Shaping a nanobody against a bacterial DUF2442 protein

The starting design was a 119-residue nanobody, modelled against the strands and neighboring loops of a bacterial DUF2442 domain-containing protein. Nothing here was measured: the structures were predicted, and every effect on binding was a computer model's judgment of the interface.

Target sequence: MKIAAVVPLEDHILFVEAEDGSTGVFDLTPYLAAEAFAPLQDHAEFLAVHNGGYFLEWPCGADLSADTIEANLKAVPPDIA

Starting nanobody: QVQLQESGGGLVQPGGSLRLSCAASGFTIRDYLMSWVRQAPGEGREWVSTIASKSGVIYYADSVKGRFTIARDNVKNTLYLLMDSLKSDDTAVYYCARVSGNYRNDYYWGQGTQVTVSS

Predicted structure:
């Protein structure tokens, strides 16, 4: 999967759009227990996500592969609440 | 050169409605993931709504779900935020954002439009 866009939502949810047009949400919460990801509990740090195409990264040094995101991405149908 | 111009803000009473517009130039709005974000005085920026470029999938923050509607007009190259049932907590500067470019998560922001909900 190649990531076309990522938007940090509320809590620790990422909205992800792949280059093939598929979309979904990824919940980062389970990763916050890991030392590398703990700084993302600061919302300002979480918002600073950078799309590397095949990975996401944050200024604190945390990163996620696109493969990990794809494996855990939950589809979001249009117009759901 | 990429430009985003927000408009449509103003002073409204609680329960009122507004339509925000974001005119885009320098790119085709349909080709990019677009978002609305807002910033209240003394607060950090808060995500409001997103529309995906290809699928058109829409997502809303829980605080606005059922009251706000994001829409795009690809002919006018304009993004909208239709706001109903406005509350004092909705008072903020609203920004339109183009999210992501090639290989980078580059955000382009407009100057914002002020929405004030006050009795």
């Amino acid at each position: 999967m190649k990531i076309a866009a990522v938007v940090p939502l509320e809590d620790h949810i990422l909205f992800v759009e792949a280059e093939d047009g598929s979309t979904g949400v990824f919940d980062l919460t389970p990763y916050l227990a890991a030392e590398a990801f703990a700084p993302l509990q600061d919302h300002a740090e979480f918002l600073a996500v950078h799309n590397g195409g095949y990975f996401l990264e944050w200024p604190c040094g945390a990163d996620l592969s696109a493969d990990t995101i794809e494996a855990n991405l939950k589809a979001v149908p249009p117009d759901i609440a | 050169q990429v430009q985003l111009q927000e408009s449509g803000g103003g002073l409204v009473q609680p329960g009122g409605s507004l339509r925000l517009s974001c005119a885009a130039s320098g790119f085709t709005i349909r080709d990019y993931l677009m978002s609305w974000v807002r910033q209240a005085p003394g607060e950090g920026r808060e995500w409001v709504s997103t529309i995906a470029s290809k699928s058109g999938v829409i997502y809303y923050a829980d605080s606005v779900k059922g009251r706000f509607t994001i829409a795009r007009d690809n002919v006018k190259n304009t993004l909208y935020l239709l706001m109903d049932s406005l509350k004092s907590d909705d008072t903020a500067v609203y920004y339109c954002a183009r999210v992501s470019g090639n290989y980078r998560n580059d955000y382009y922001w407009g100057q914002g439009t002020q929405v004030t909900v006050s009795s």

Residues are numbered sequentially along each chain, without an antibody numbering scheme. Target residues are always labelled as such, and all others belong to the nanobody.

The nanobody gathered L33 from CDR1 and T50 and A52 from CDR2 around target F15. Nearby, V57, Y59 and framework residue W47 covered a hydrophobic stretch that included target L9 and V76, while S53 and K54 hydrogen-bonded to target E17. In CDR3, V99 rested on target V7, Y103 and Y107 hydrogen-bonded to target K2 and V6 respectively, and R104 paired its backbone with that of target N51. This design was the first template, the running best on which each mutant was built and against which it was judged.

1. L33Y+R104H+N105I was disfavored by the calculation. In the template, L33 lay against target A5, V7 and F15, R104 made its backbone bond, and N105 only grazed the surface. The mutant could not be placed reliably, so its contacts were unknown. A tyrosine may have been too bulky for the leucine's site, but either CDR3 mutation could also have been responsible.

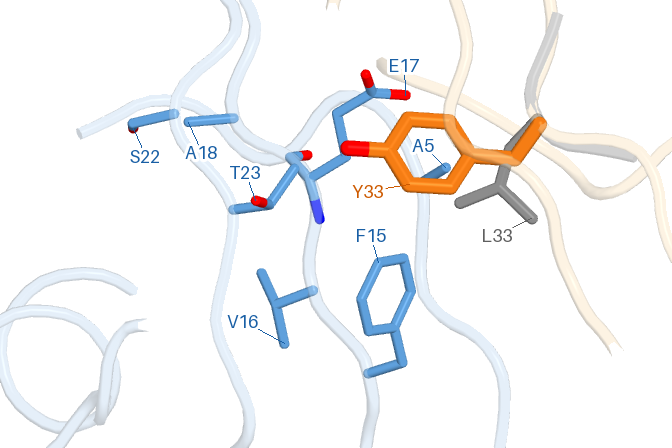
L33Y laid onto the template's pose near target A5, F15 and E17, with the old side chain gray, the new one orange and target residues blue. Each close-up shows one of several predicted models, with close polar atoms joined by dashes; the text goes by what most predictions agree on, which may be fewer bonds.

2. V57T+I58T+Y59V was favored by the calculation and became the template. Both 57 and 59 gained contact with target F15 while staying on target V76. T57 gave up target P78, and V59 left target V25 but kept target L9. Position 58 remained peripheral, and W47 picked up target E10. Short, branched side chains plausibly let CDR2 close around the exposed phenylalanine ring, although no one mutation could be credited.

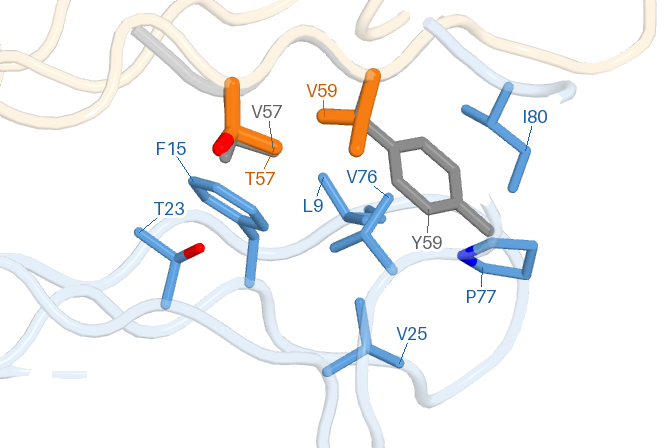
Y59V and V57T with target L9, F15, T23, V25 and V76.

3. With S53T+G101S+N102R, the calculation disfavored the mutant. T53 kept a side-chain hydrogen bond to target E17 but lost the backbone one, and S101 lost the backbone bond that glycine had made to target N51. Where N102 had brushed target N51, R102 brought a positive charge close to target K2. Lost hydrogen bonds and charge repulsion were both likely costs.

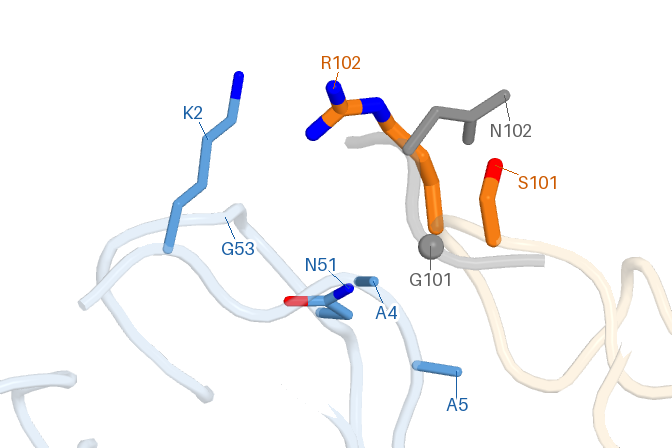
N102R and G101S with target K2, A4, A5 and N51.

4. L33I+K54R+R104K came out disfavored. I33 retained the leucine's hydrophobic partners and also reached target E17. R54, however, lost the lysine's hydrogen bonds to target E17 and E19, and S53 lost its backbone bond to target E17. K104 gave up a faint contact with target H50. All three swaps were conservative, yet the polar contacts of CDR2 loosened, which may explain the result.

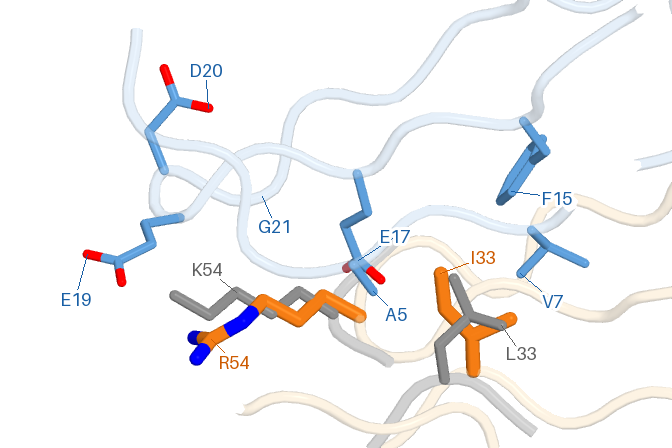
L33I and K54R with target V7, F15, E17, E19 and G21.

5. S53A+V99E+Y103N was strongly disfavored by the calculation, and no dependable pose emerged. The mutations removed a hydroxyl bonded to target E17, put a carboxylate where valine had met target V7, and shortened a tyrosine that by now only skimmed target H50 and N51. Adding negative charge against an acidic target was one possible cause.

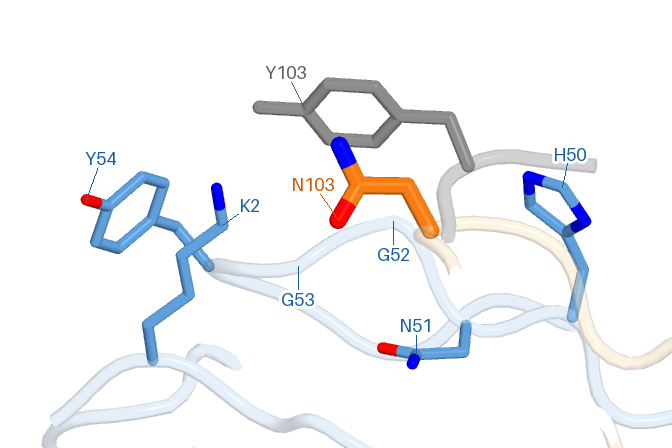
Y103N with target K2, H50, N51 and Y54.

6. M34F, on its own, was favored and was carried forward into the template. Neither methionine nor phenylalanine made a lasting contact with the target, so the contacts did not explain the gain. This position usually points into a nanobody's core, where a larger ring might adjust how CDR1 presents L33.

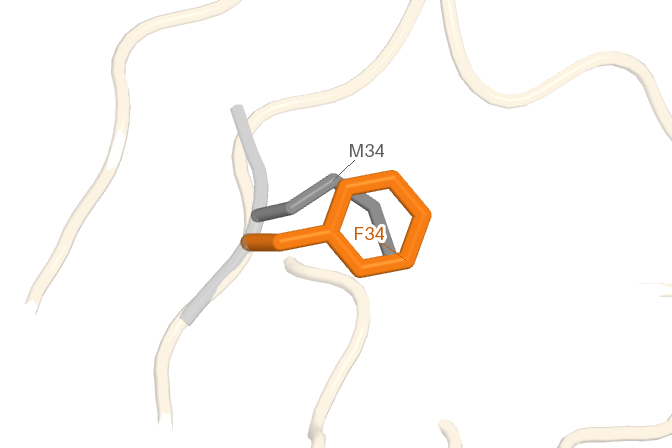
M34F, with no target residue close enough to be drawn.

7. Y107W left the calculation essentially unmoved and was not kept. The tyrosine had only brushed target V6, V7 and P8, whereas the larger indole settled against target V7 and P8. N102 gained a backbone hydrogen bond with target N51, but T58 lost a hydrogen bond to target D79. The gains and the loss may have cancelled.

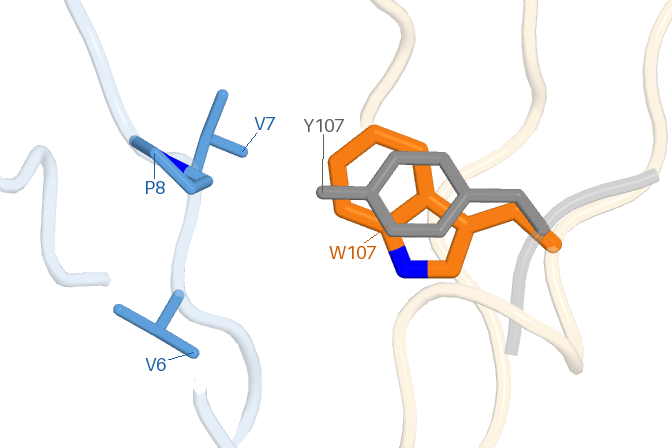
Y107W with target V6, V7 and P8.

8. A52G+V59Y+V99I was heavily disfavored. In the template, A52 and V59 both touched target F15, and V99 touched target V7. The mutant had no trustworthy placement to compare. Removing a methyl group from one side of the target's ring while restoring a bulky tyrosine on another could have spoiled the fit.

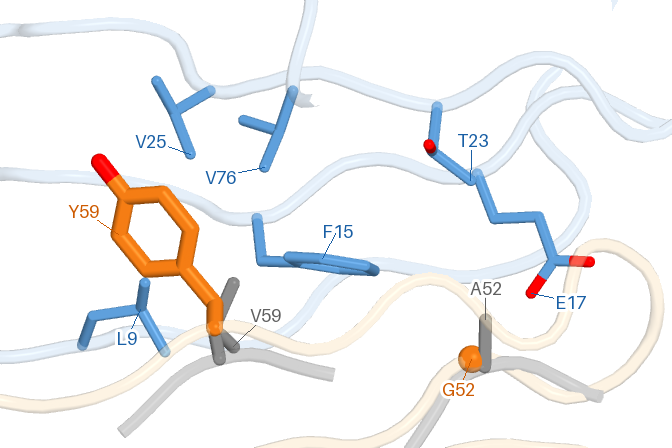
V59Y and A52G with target L9, F15, E17 and V76.

9. For T28P+A52G+V59Y, the verdict was strongly unfavorable. Position 28 stayed clear of the target before and after. G52 lost target F15 and merely grazed target E17, while Y59 exchanged target F15 for V25, keeping target L9 and V76. Together with mutant 8, this suggested that the shared pair of mutations hurt by uncovering the phenylalanine.

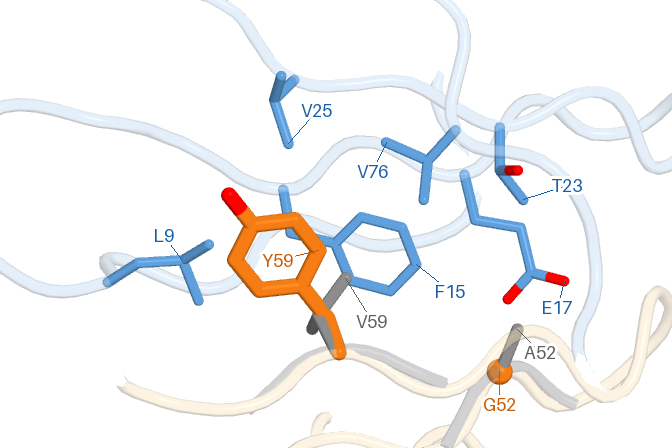
V59Y and A52G with target F15, E17, V25 and V76.

10. V59L+G101W+Y107M was disfavored by a wide margin. L59 still met target L9 and F15 but traded target V76 for I80. Meanwhile, T50 and T57 both came off target F15, and T57 also left target V76. W101 made a backbone bond with target A4 in place of the glycine's bond to target N51, and M107 lost the tyrosine's light contacts. New contacts at the edges apparently could not repay weaker packing at the center.

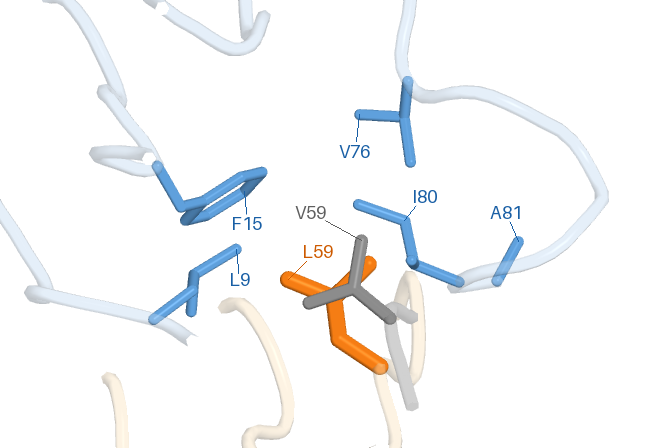
V59L with target L9, F15, V76 and I80.

11. V99K+R104A+Y107W was strongly favored by the calculation and became the new template. R104 had hardly reached target H50, but A104 nestled against target A48 and paired its backbone with target V49. W107 lay on target V7, and N102 gained backbone and side-chain hydrogen bonds to target N51. Some packing was lost: K99 left target V7 and only skimmed target V6, and L33 left target A5. A small residue at 104 may have let the CDR3 backbone approach the target. Since Y107W alone had been neutral, the gain probably required at least one of the other mutations.

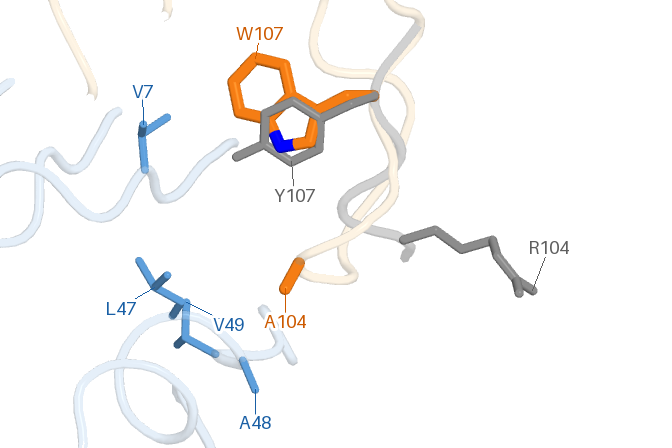
R104A and Y107W with target V7, L47, A48 and V49, the old nanobody laid onto the new pose.

12. A52V+K99W+A104V was sharply disfavored. The template's alanines sat directly against target F15 and A48, while K99 lay lightly by target V6. Each replacement added bulk, so crowding was a reasonable guess, but the predicted pose was too uncertain to confirm it.

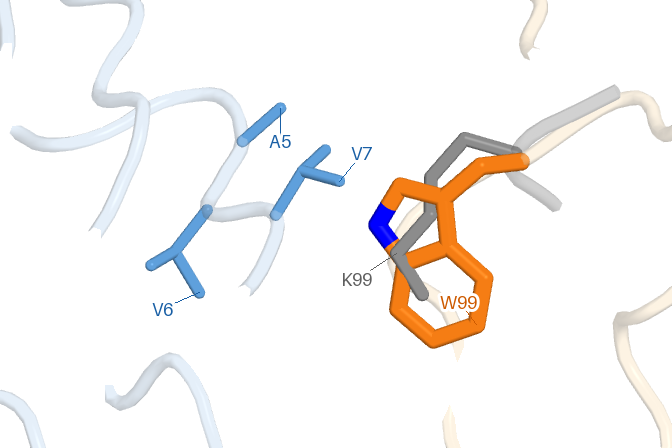
K99W laid onto the template's pose, with target A5, V6 and V7.

13. Given L33K+T50Y+W107E, the calculation strongly disfavored the mutant and found no convincing way to seat it. L33, T50 and W107 had between them covered target V7 and F15. Charged side chains are costly to bury against such nonpolar residues, and a tyrosine may not have fitted the threonine's space.

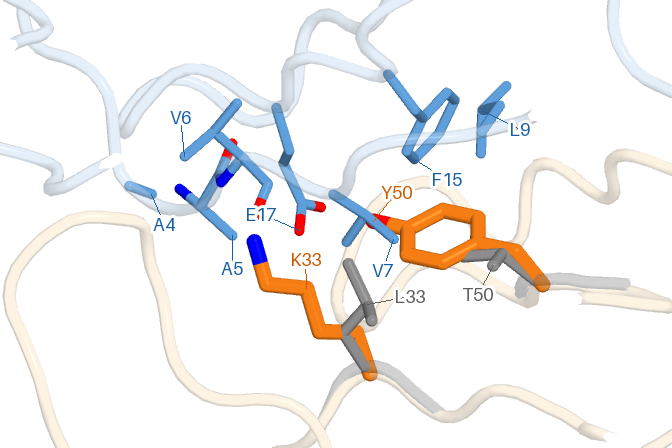
L33K and T50Y laid onto the template's pose, with target A5, V7, L9 and F15.

14. T28P+K54R+V59Y was disfavored. Position 28 again made no lasting contact. R54 improved on the lysine's faint touch, with a backbone bond to target E17 and packing against target G21. Y59 kept target F15 this time but swapped target V76 for V25. T57 lost both target F15 and its hydrogen bond to target T23, which bonded to S55 instead. The tyrosine may have displaced its neighbor from the ring.

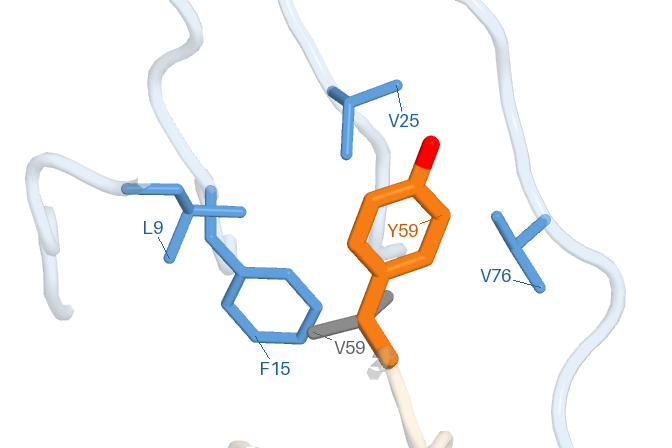
V59Y with target L9, F15, V25 and V76.

15. S53A was neither favored nor disfavored, so the template kept its serine. Alanine lost the side-chain hydrogen bond to target E17 but preserved the backbone one, and K54 and S55 made new contacts with the same glutamate. Elsewhere, the bonds from T57 to target T23 and from A104 to target V49 disappeared. The hydroxyl thus seemed dispensable, which pointed toward V99E or Y103N as the trouble in mutant 5.

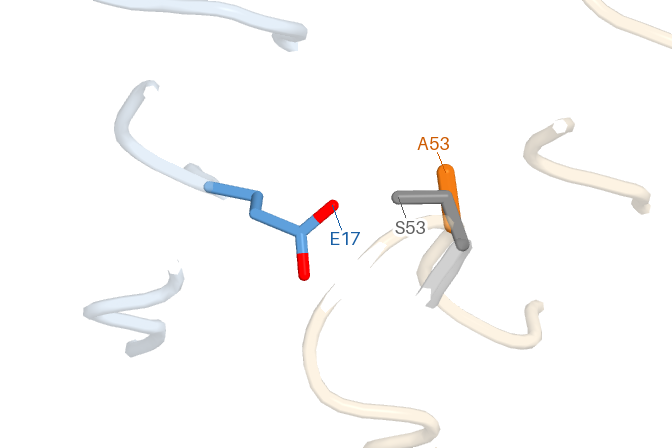
S53A with target E17.

16. T57V+A104R+W107Y, which restored three starting residues, was strongly disfavored by the calculation. V57 still touched target F15 and V76 but had no hydroxyl to offer target T23. R104 lost the alanine's hold on target A48 and V49, and Y107 only grazed target V7. N102 also let go of target N51, although Y103 moved against it. Much of the CDR3 fit from mutant 11 was undone, probably accounting for a good part of the loss.

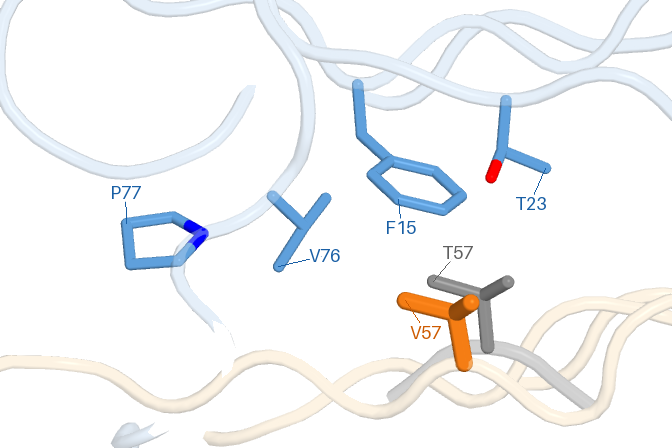
T57V with target F15, T23, V76 and P77.

The best design was mutant 11, which carried M34F+V57T+I58T+Y59V+V99K+R104A+Y107W relative to the start. The calculation strongly favored it over the starting nanobody, and its interface was predicted with confidence.

Final nanobody: QVQLQESGGGLVQPGGSLRLSCAASGFTIRDYLFSWVRQAPGEGREWVSTIASKSGTTVYADSVKGRFTIARDNVKNTLYLLMDSLKSDDTAVYYCARKSGNYANDWYWGQGTQVTVSS

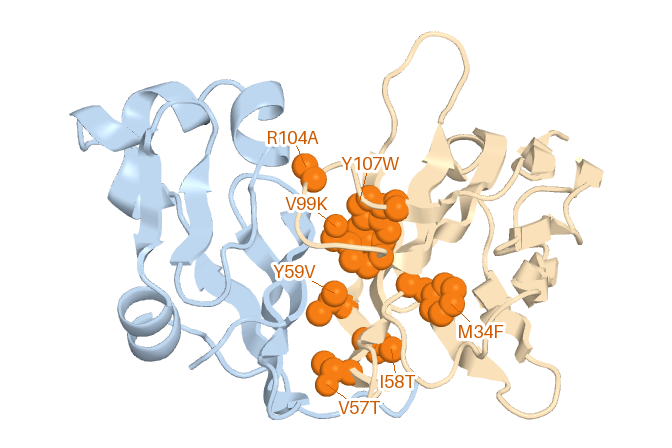
The whole final complex, with the target pale blue, the nanobody pale orange and the side chains that differ from the start as orange spheres.

Against this target, the predictions favored compact, uncharged side chains around target F15: leucine at 33, threonine at 50 and 57, alanine at 52 and valine at 59, with W47 covering target L9 alongside. At target E17, position 53 supplied a backbone hydrogen bond, and serine or alanine served about equally. In CDR3, the preferred combination had a small alanine at 104 against target A48 and V49, N102 bonded to target N51, tryptophan at 107 on target V7, and lysine at 99. Phenylalanine at 34 helped from outside the interface.

The predictions went against tyrosine or leucine at 59, glycine or valine at 52, residues larger than alanine at 104, charges at 33 and 107, and arginine near target K2. These were all tested alongside other mutations, so each warning is an inference. Overall, predicted binding was best when CDR2 fitted closely around the target's phenylalanine and CDR3 lay near enough to pair backbone with backbone.